Side-chain changes in a nanobody designed against a DUF4387 protein

The target was a DUF4387 domain-containing protein from Alphaproteobacteria.

Target sequence: MSSVAQIVQKVRSKNAGPFWLTIDIFCGSPAAYAQIAQGLSTDRVAALFRTTPDQIKRFDIADLNVVKFSLPRPTIQGSRTDRDMHGAGWAPLIAELEIN

Starting nanobody, numbered sequentially rather than by an antibody scheme: EVQLLESGGGEVQPGGSLRLSCAASGFTVSSYLMSWYRQAPGKQREWVSVILRSGRTDYAESVKGRFTISRDNAKNTLYLQMSSLRAEDTAVYYCVRIDVRAVAPLGGIFFYWGQGTLVTVKP

Modelled complex:
């Protein structure tokens, strides 16, 4: 098993207005893109951020080797302070996920 | 049991440097995602830096080029080297272990916080 960080070129996160978070996974190659597109399910991203898959917009952009998620800005398990940390601070959490 | 003990805070002039330390016990720092957060007076906590299990690092834009996160596995200690300090860096700094669990439906992000160490950058 490899982490997202070991497979891809870069993960970026950023606030999209006051209520949304975007996460861009720049895979860096068609092989890495295929691994991420097939190996990182929307269900897992939803579980990580304690939301549901239907709240997540996913864009698999093969021409750019990018997988993108757009989701409501999360709160970390019972703490309102975590909601405000935050655009770039979410990328490392995705980067640590293990992929088959 | 997980324990995190920060040290190294203090008063410093603008442009100065400090190194924060976080002595960890109950786990091995290299086996977990480790991070620094800070909280300025009257503000919410904000992420500062992270070191991944692989050793890759990342930083908040406001501290890039000035702060360096590192770890010493032999001492089981996380560090934050701060340089070119500014008034806006004044905050309580927290060492954090972050457990990531992405197993539907019982996922989440779990934080283990230290008690914090105060850094004051004098005007």
């Amino acid at each position: 098993m490899s982490s997202v960080a070991q497979i891809v070129q870069k993960v970026r996160s950023k606030n999209a207005g006051p209520f949304w978070l975007t996460i861009d996974i720049f895979c860096g190659s068609p092989a890495a893109y295929a691994q991420i597109a097939q190996g990182l399910s929307t269900d897992r991203v939803a579980a990580l951020f304690r939301t549901t898959p239907d709240q997540i917009k996913r864009f698999d952009i093969a021409d750019l080797n990018v997988v993108k998620f757009s989701l409501p800005r999360p709160t970390i398990q019972g703490s309102r302070t975590d909601r405000d940390m935050h655009g770039a601070g979410w990328a490392p959490l995705i980067a640590e996920l293990e992929i088959n | 049991e997980v324990q995190l003990l920060e040290s190294g805070g203090g008063e410093v002039q603008p442009g100065g440097s400090l190194r924060l330390s976080c002595a960890a016990s109950g786990f091995t720092v290299s086996s977990y995602l480790m991070s620094w957060y800070r909280q300025a007076p009257g503000k919410q906590r904000e992420w500062v830096s992270v070191i991944l299990r692989s050793g890759r690092t990342d930083y908040a834009e406001s501290v890039k080029g000035r702060f360096t996160i590192s770890r010493d596995n032999a001492k089981n200690t996380l560090y934050l080297q701060m340089s070119s300090l500014r008034a806006e860096d004044t905050a309580v700094y927290y060492c954090v272990r972050i457990d990531v669990r992405a197993v539907a439906p019982l996922g989440g992000i779990f934080f283990y916080w230290g008690q914090g160490t105060l850094v004051t950058v004098k005007p």

All structures and binding outcomes described here were computed, not measured.

Design 1. The change Arg53His put a shorter, mostly neutral side chain into the binder's CDR2. The starting nanobody, serving as the parent sequence, could not be placed reliably on the target, so the arginine's contacts were unknown. In silico, affinity declined relative to the parent, and the change was dropped. The variant could not be placed either, although a loss of reach or positive charge may have been responsible.

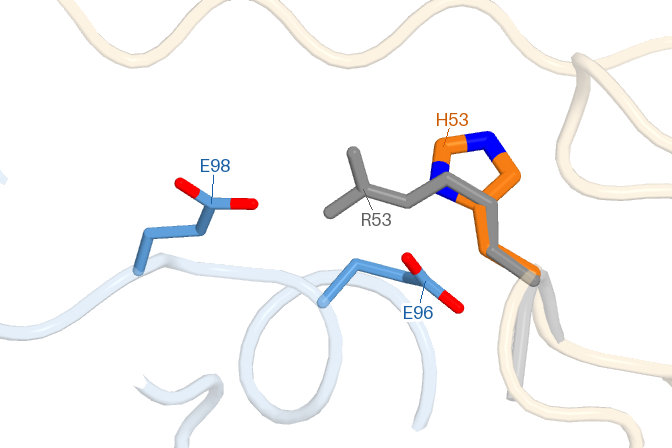
Arg53His near target Glu96 and Glu98, with the old side chain in gray, the new one in orange and target residues in blue. In every panel, a dashed line is a polar contact in that particular model; a bond that most other predictions lack is treated as absent in the text.

Design 2. Leu52Phe exchanged an aliphatic CDR2 residue, its partners also unknown, for an aromatic one. Against the parent sequence, this was predicted to make a poorer binder, and leucine stayed. No dependable binding geometry emerged, so contacts could not explain the result.

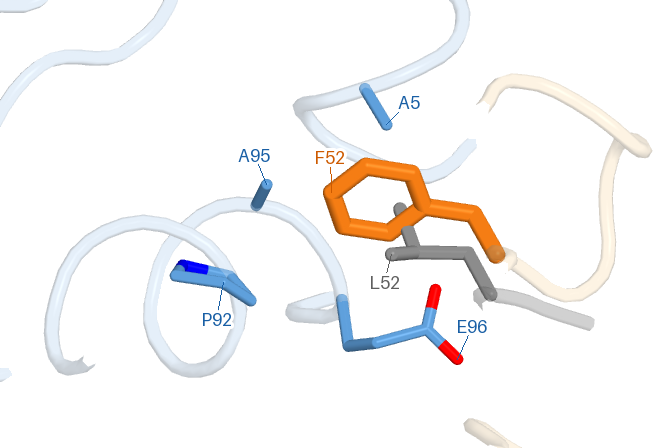
Leu52Phe with target Ala5, Pro92, Ala95 and Glu96.

Design 3. In CDR3, Ile109Asn replaced a hydrophobic residue of undetermined contacts with a polar amide. The expected effect on affinity was detrimental, and the change was discarded. The model remained uncertain, but asparagine is costly to remove from water and may have been a poor substitute at a position needing nonpolar packing.

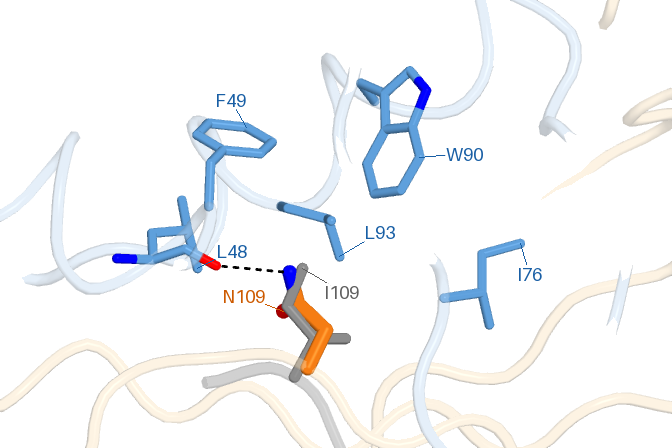
Ile109Asn with target Leu48, Phe49, Ile76, Trp90 and Leu93.

Design 4. Phe111Tyr added a hydroxyl to a CDR3 ring whose position on the target was unresolved. The variant was predicted to bind far more tightly and became the parent sequence. The complex could now be modelled with confidence, yet Tyr111 only grazed target Thr81 and Met85. Such slight contacts did not explain so large a gain; the hydroxyl may instead have favored a suitable loop conformation.

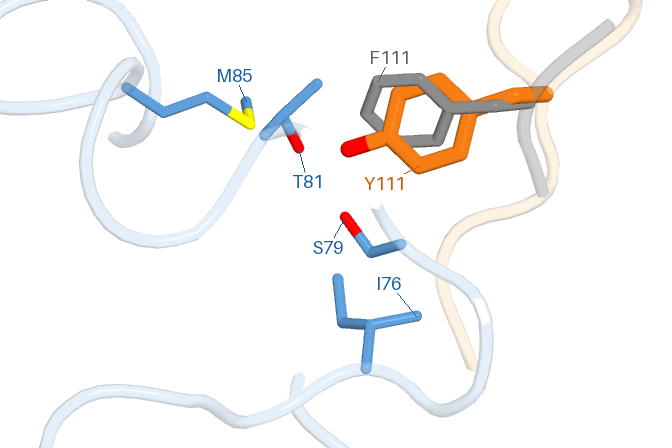
Phe111Tyr with target Ile76, Ser79, Thr81 and Met85.

Design 5. Gly108Gln introduced a side chain where the CDR3 backbone formed a hydrogen bond with the backbone of target Ala47. Computed affinity fell sharply relative to the parent sequence, which was retained. The variant no longer had a reliable placement. Glycine permits close approaches and unusual backbone angles, and the hydrogen bond probably depended on one or both.

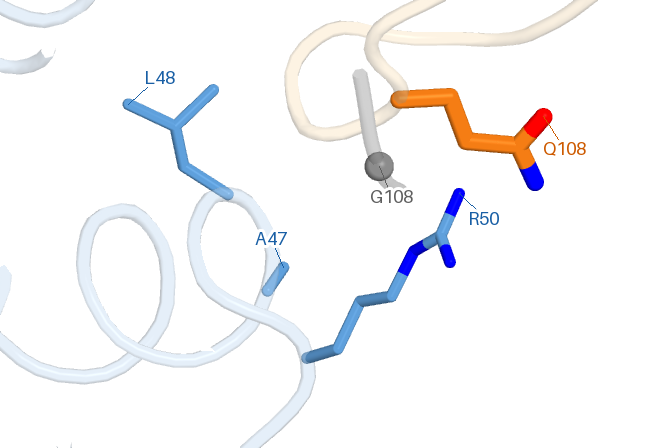
Gly108Gln beside target Ala47, Leu48 and Arg50.

Design 6. Ala104Pro altered a CDR3 residue that lightly touched target Ala47. It was predicted to leave binding essentially unchanged and was not carried forward. Proline rested against target Asp43 and Arg44, while binder Ala102 gained a backbone hydrogen bond to Arg44 and packing against target Leu48. The added contacts brought no evident benefit, perhaps because the restricted backbone offset them.

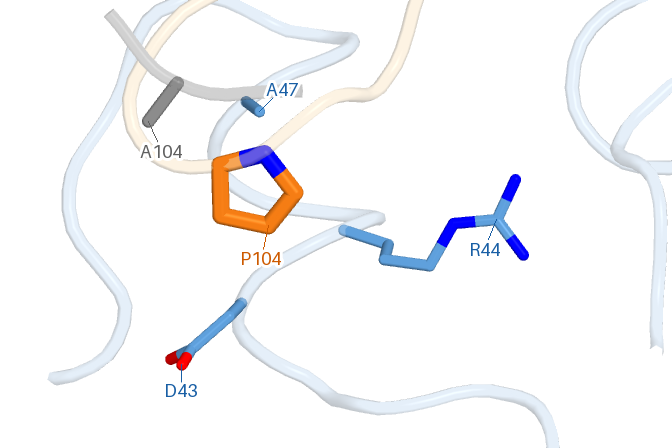
Ala104Pro beside target Asp43, Arg44 and Ala47.

Design 7. Gly107Trp placed an indole on a CDR3 residue whose backbone hydrogen-bonded to target Arg50. The predicted effect on affinity was strongly detrimental, so glycine was kept. The binder's position became uncertain, suggesting that this stretch of loop could not accommodate a large side chain while lying close to the target.

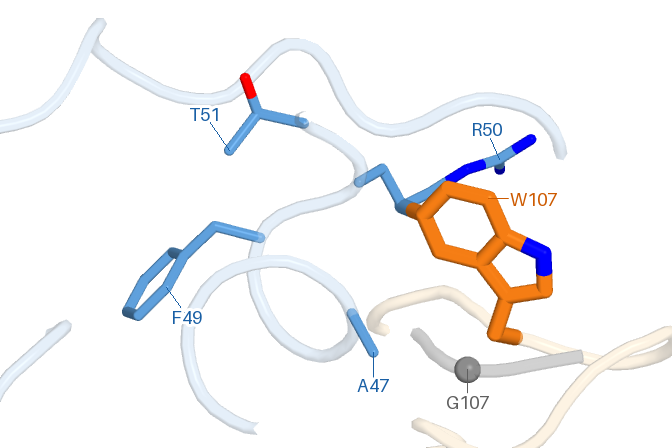
Gly107Trp with target Ala47, Phe49, Arg50 and Thr51.

Design 8. Leu52Tyr replaced a leucine that packed against target Pro92 and Glu96. Modelled binding was on par with the parent sequence, which stayed in place. Tyrosine lay against target Ala5, Pro92 and Ala95, and binder Glu46 and Trp47 gained contacts with target His86 and Pro92, respectively. However, binder Arg53 lost its backbone hydrogen bond to Glu96, and binder Lys64 approached the like-charged target Lys10. Gains and losses plausibly cancelled.

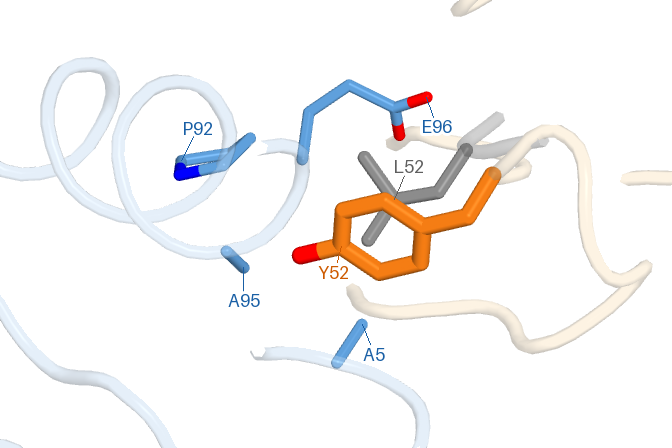
Leu52Tyr with target Ala5, Pro92, Ala95 and Glu96.

Design 9. Gly108Glu put an acidic residue in place of the glycine bonded to the backbone of target Ala47. In silico, affinity dropped far below that of the parent sequence, and the change was rejected. As with glutamine, no trustworthy arrangement was found. The similar results for neutral and charged side chains pointed to the loss of glycine as the likely cause.

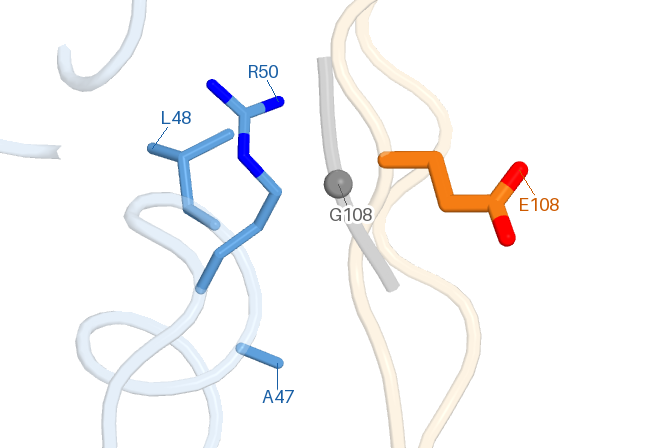
Gly108Glu beside target Ala47, Leu48 and Arg50.

Design 10. Gly107Met added a flexible, unbranched side chain at the backbone contact with target Arg50. This was predicted to make a much poorer binder, and the parent sequence stood. The complex again became ill defined. Methionine adapts its shape more readily than tryptophan, so the difficulty apparently went beyond fitting a rigid ring.

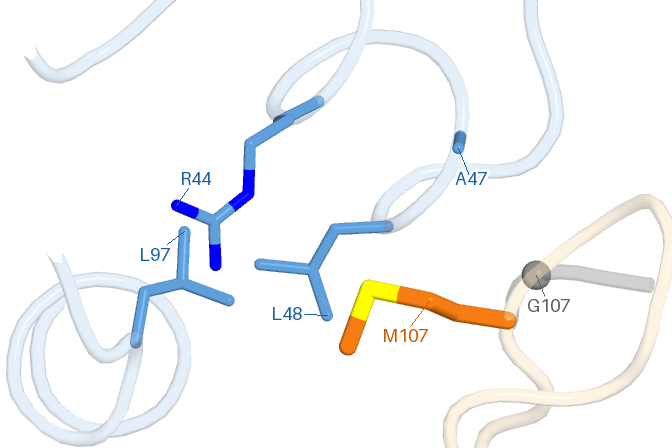
Gly107Met with target Arg44, Ala47, Leu48 and Leu97.

Design 11. Leu33Ile/Ala104Ser changed a CDR1 leucine resting on target Glu96 and the CDR3 alanine that brushed target Ala47. The expected effect on affinity was unfavorable, and neither change was kept. Both new residues preserved those contacts, but binder Arg53 lost its backbone hydrogen bond to Glu96, and binder Arg56 lost hydrogen bonds to the backbone of target Val8 and Gln9. An indirect disturbance of CDR2 seemed likely, though it could not be assigned to either change alone.

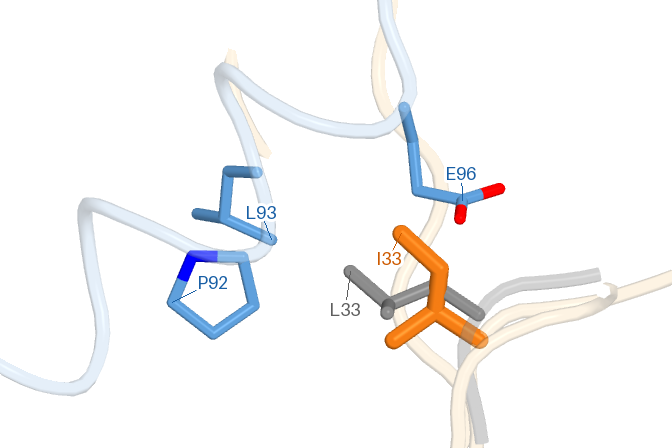
Leu33Ile with target Pro92, Leu93 and Glu96.

Design 12. Arg53Gly removed a side chain that formed salt bridges with target Glu96 and Glu98, packed against Glu96 and hydrogen-bonded to its backbone. The arginine's own backbone also bonded to Glu96. Binding was predicted to be far looser, and arginine was retained. Of these interactions, glycine kept only the bond from its own backbone. New packing between binder Leu33 and target Leu93 apparently could not replace a positive charge paired with two carboxylates.

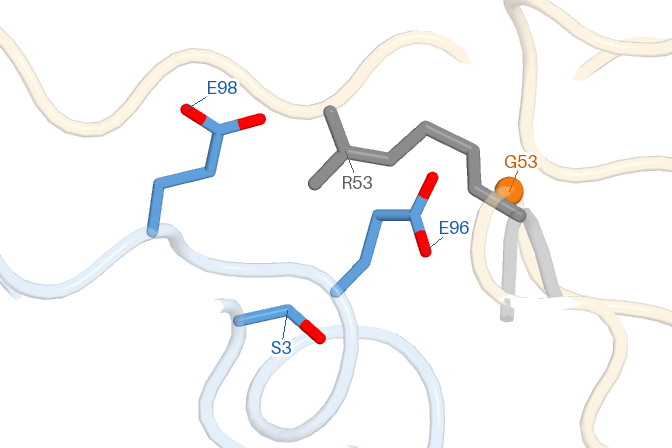
Arg53Gly with target Ser3, Glu96 and Glu98.

Design 13. Leu33Met/Ser54Val changed the leucine on target Glu96 and a CDR2 serine in marginal contact with target Ala5 and Gln6. Computed affinity improved, and this variant became the parent sequence. Met33 spanned target Pro92, Leu93 and Glu96, Val54 packed against Gln6, and binder Arg53 gained packing with target Glu98. Broader nonpolar contact probably outweighed the loss of binder Leu52's contact with Pro92 and of binder Arg56's hydrogen bonds to target Val8 and Gln9. The two changes' contributions could not be separated.

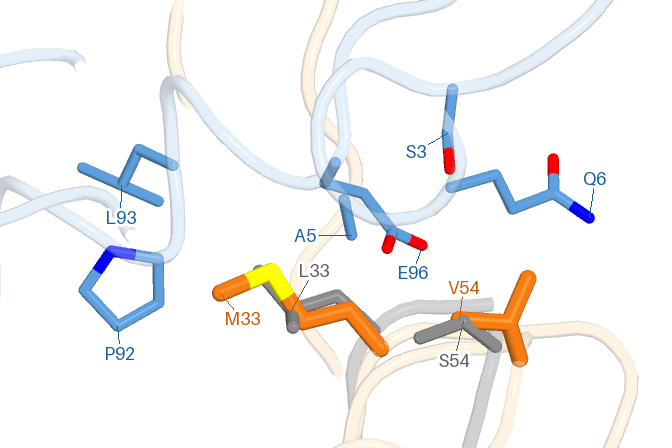
Leu33Met/Ser54Val with target Ser3, Ala5, Gln6, Pro92, Leu93 and Glu96.

Design 14. Gly107Trp was made in the new parent sequence, where the glycine backbone still bonded to target Arg50. It was predicted to give a much weaker binder and was dropped. This time the tryptophan could be placed, against target Asp43, Arg44 and Ala47, but the Arg50 bond was gone. Binder Val100 also lost its packing with target Leu48 and Leu93, as did binder Ala102 with Arg44. The ring seemed to make its contacts by displacing the surrounding loop.

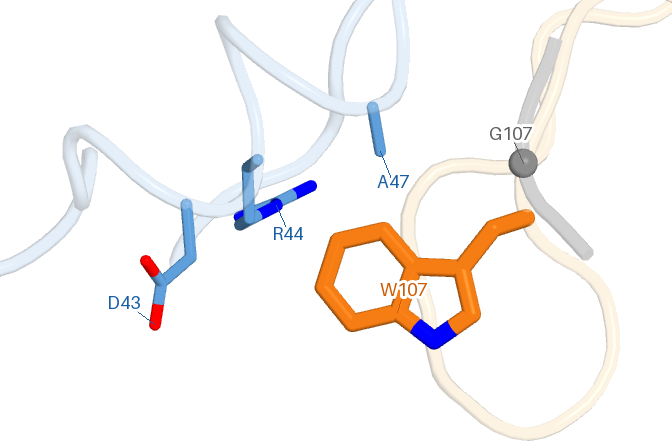
Gly107Trp beside target Asp43, Arg44 and Ala47.

Design 15. Gly107Arg put a long, positive side chain at the same contact with target Arg50. The modelled effect on affinity was severely detrimental, and glycine remained. The new arginine found no stable partner, and the binder shifted. Its Leu52 regained target Pro92, but its Val100 lost target Leu48 and its Ala102 lost target Arg44 and Leu97. Charge repulsion may have contributed, although crowding or lost backbone freedom better fitted all three replacements of Gly107.

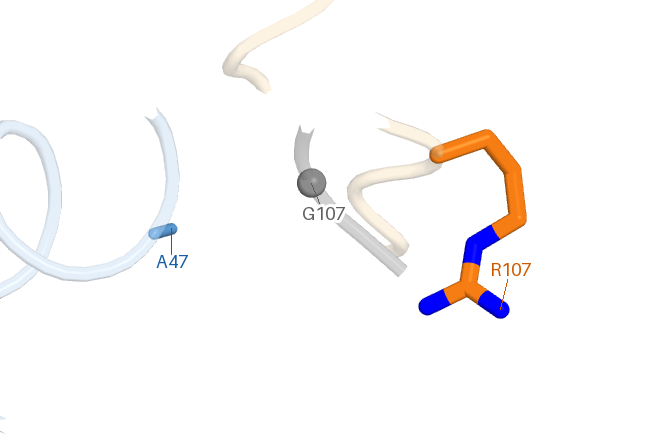
Gly107Arg near target Ala47.

Design 16. Leu52Lys/Val100Ile changed a leucine lying against target Ala95 and Glu96, and a CDR3 valine nestled among target Leu48, Leu93, Glu96 and Leu97. Predicted binding was far looser than for the parent sequence, and both changes were discarded. The variant could not be positioned reliably. Isoleucine may have overfilled the valine's site, or lysine may have been costly to bury; the pair did not distinguish these explanations.

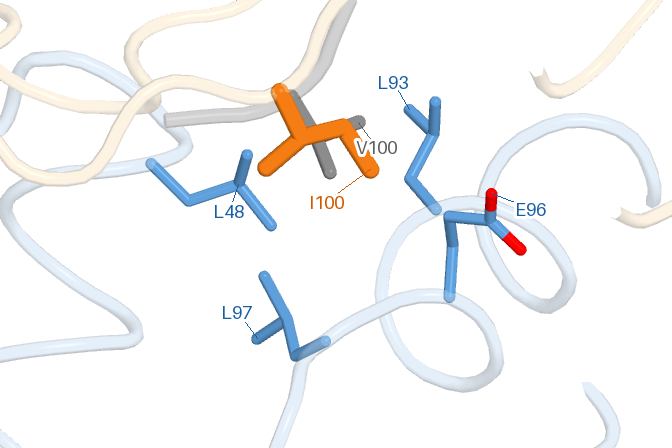
Val100Ile, with the variant overlaid on the parent's pose, among target Leu48, Leu93, Glu96 and Leu97.

Design 17. Arg56Ile replaced a CDR2 arginine that only skimmed target Ala5, Val8, Gln9, Lys10 and Val11. In silico, affinity improved, and the variant became the parent sequence. Ile56 packed against Ala5 and Gln6 of the target, and framework Trp47 met target Pro92. Meanwhile, binder Arg53 lost its packing with target Glu98, and binder Lys64 came near Lys10. On balance, a compact hydrophobic group probably suited this surface better than a loosely held positive one.

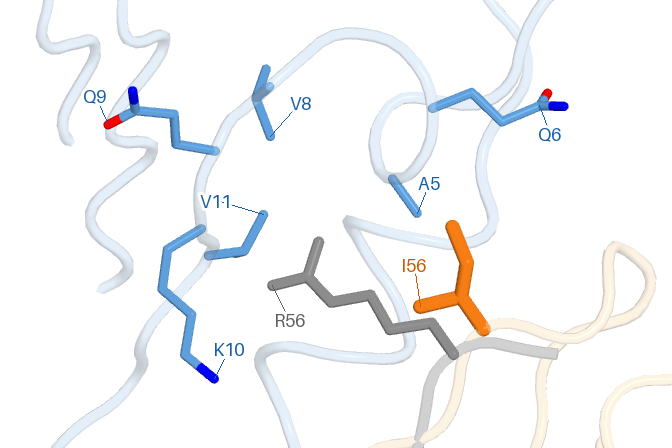
Arg56Ile with target Ala5, Gln6, Val8, Gln9, Lys10 and Val11.

Design 18. Arg53Gly/Phe110Met replaced the arginine bridging target Glu96 and Glu98 and a CDR3 phenylalanine in glancing contact with target Arg50. The pair was predicted to make a far poorer binder and was not adopted. Gly53 scarcely reached Glu96, and Met110 had no consistent partner. Binder Trp47 and Ile56 lost target Pro92 and Gln6, respectively, although binder Ala102 gained contacts with target Arg44 and Leu48 and the two like-charged lysines separated. Given design 12, the lost salt bridges could account for the decline, leaving the effect of Phe110Met unknown.

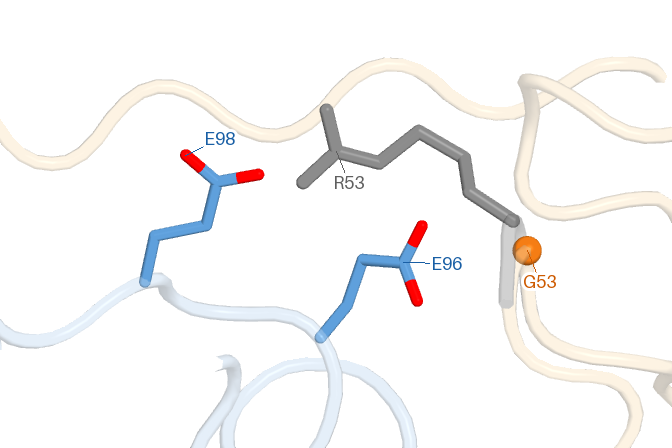
Arg53Gly near target Glu96 and Glu98.

The best sequence overall was design 17, carrying Leu33Met/Ser54Val/Arg56Ile/Phe111Tyr. It was predicted to bind far better than the starting nanobody, and its interface was modelled with moderate confidence.

Final sequence: EVQLLESGGGEVQPGGSLRLSCAASGFTVSSYMMSWYRQAPGKQREWVSVILRVGITDYAESVKGRFTISRDNAKNTLYLQMSSLRAEDTAVYYCVRIDVRAVAPLGGIFYYWGQGTLVTVKP

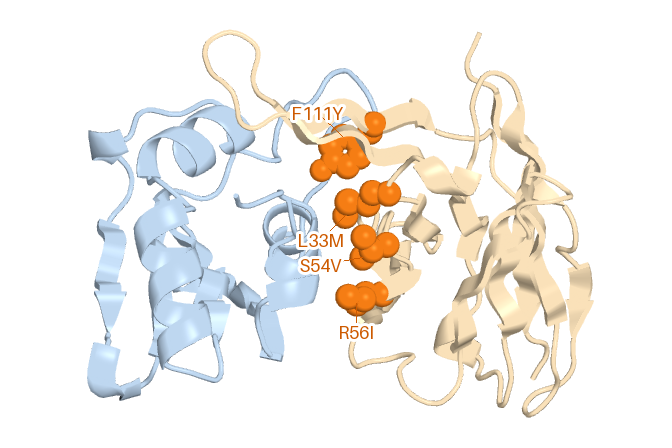
The final complex, with the target in pale blue, the binder in pale orange and side chains that differ from the start as orange spheres.

For this target, the predictions favored a long, positive side chain at binder position 53, paired with target Glu96 and Glu98. Around it they favored nonpolar packing on the target's helices: binder Met33 against Pro92 and Leu93, binder Val54 against Gln6, and binder Ile56 against Ala5 and Gln6. In CDR3, Val100 and Ile109 together covered the hydrophobic patch formed by target Leu48, Phe49, Leu93 and Leu97. Binder Trp47, Val50 and Leu52 extended the packing around target Pro92 and Ala95, and binder Asp58 formed a salt bridge with target Lys10, though of these four only Leu52 was varied.

The predictions also favored glycine at binder positions 107 and 108, whose backbones bonded to target Arg50 and Ala47, and tyrosine over phenylalanine at 111, for reasons the contacts did not reveal. They argued against placing sizeable side chains on either glycine, shortening Arg53, making Ile109 polar, or combining lysine at 52 with isoleucine at 100. Extra contacts alone, as with proline at 104 or tyrosine at 52, were not enough to raise predicted affinity.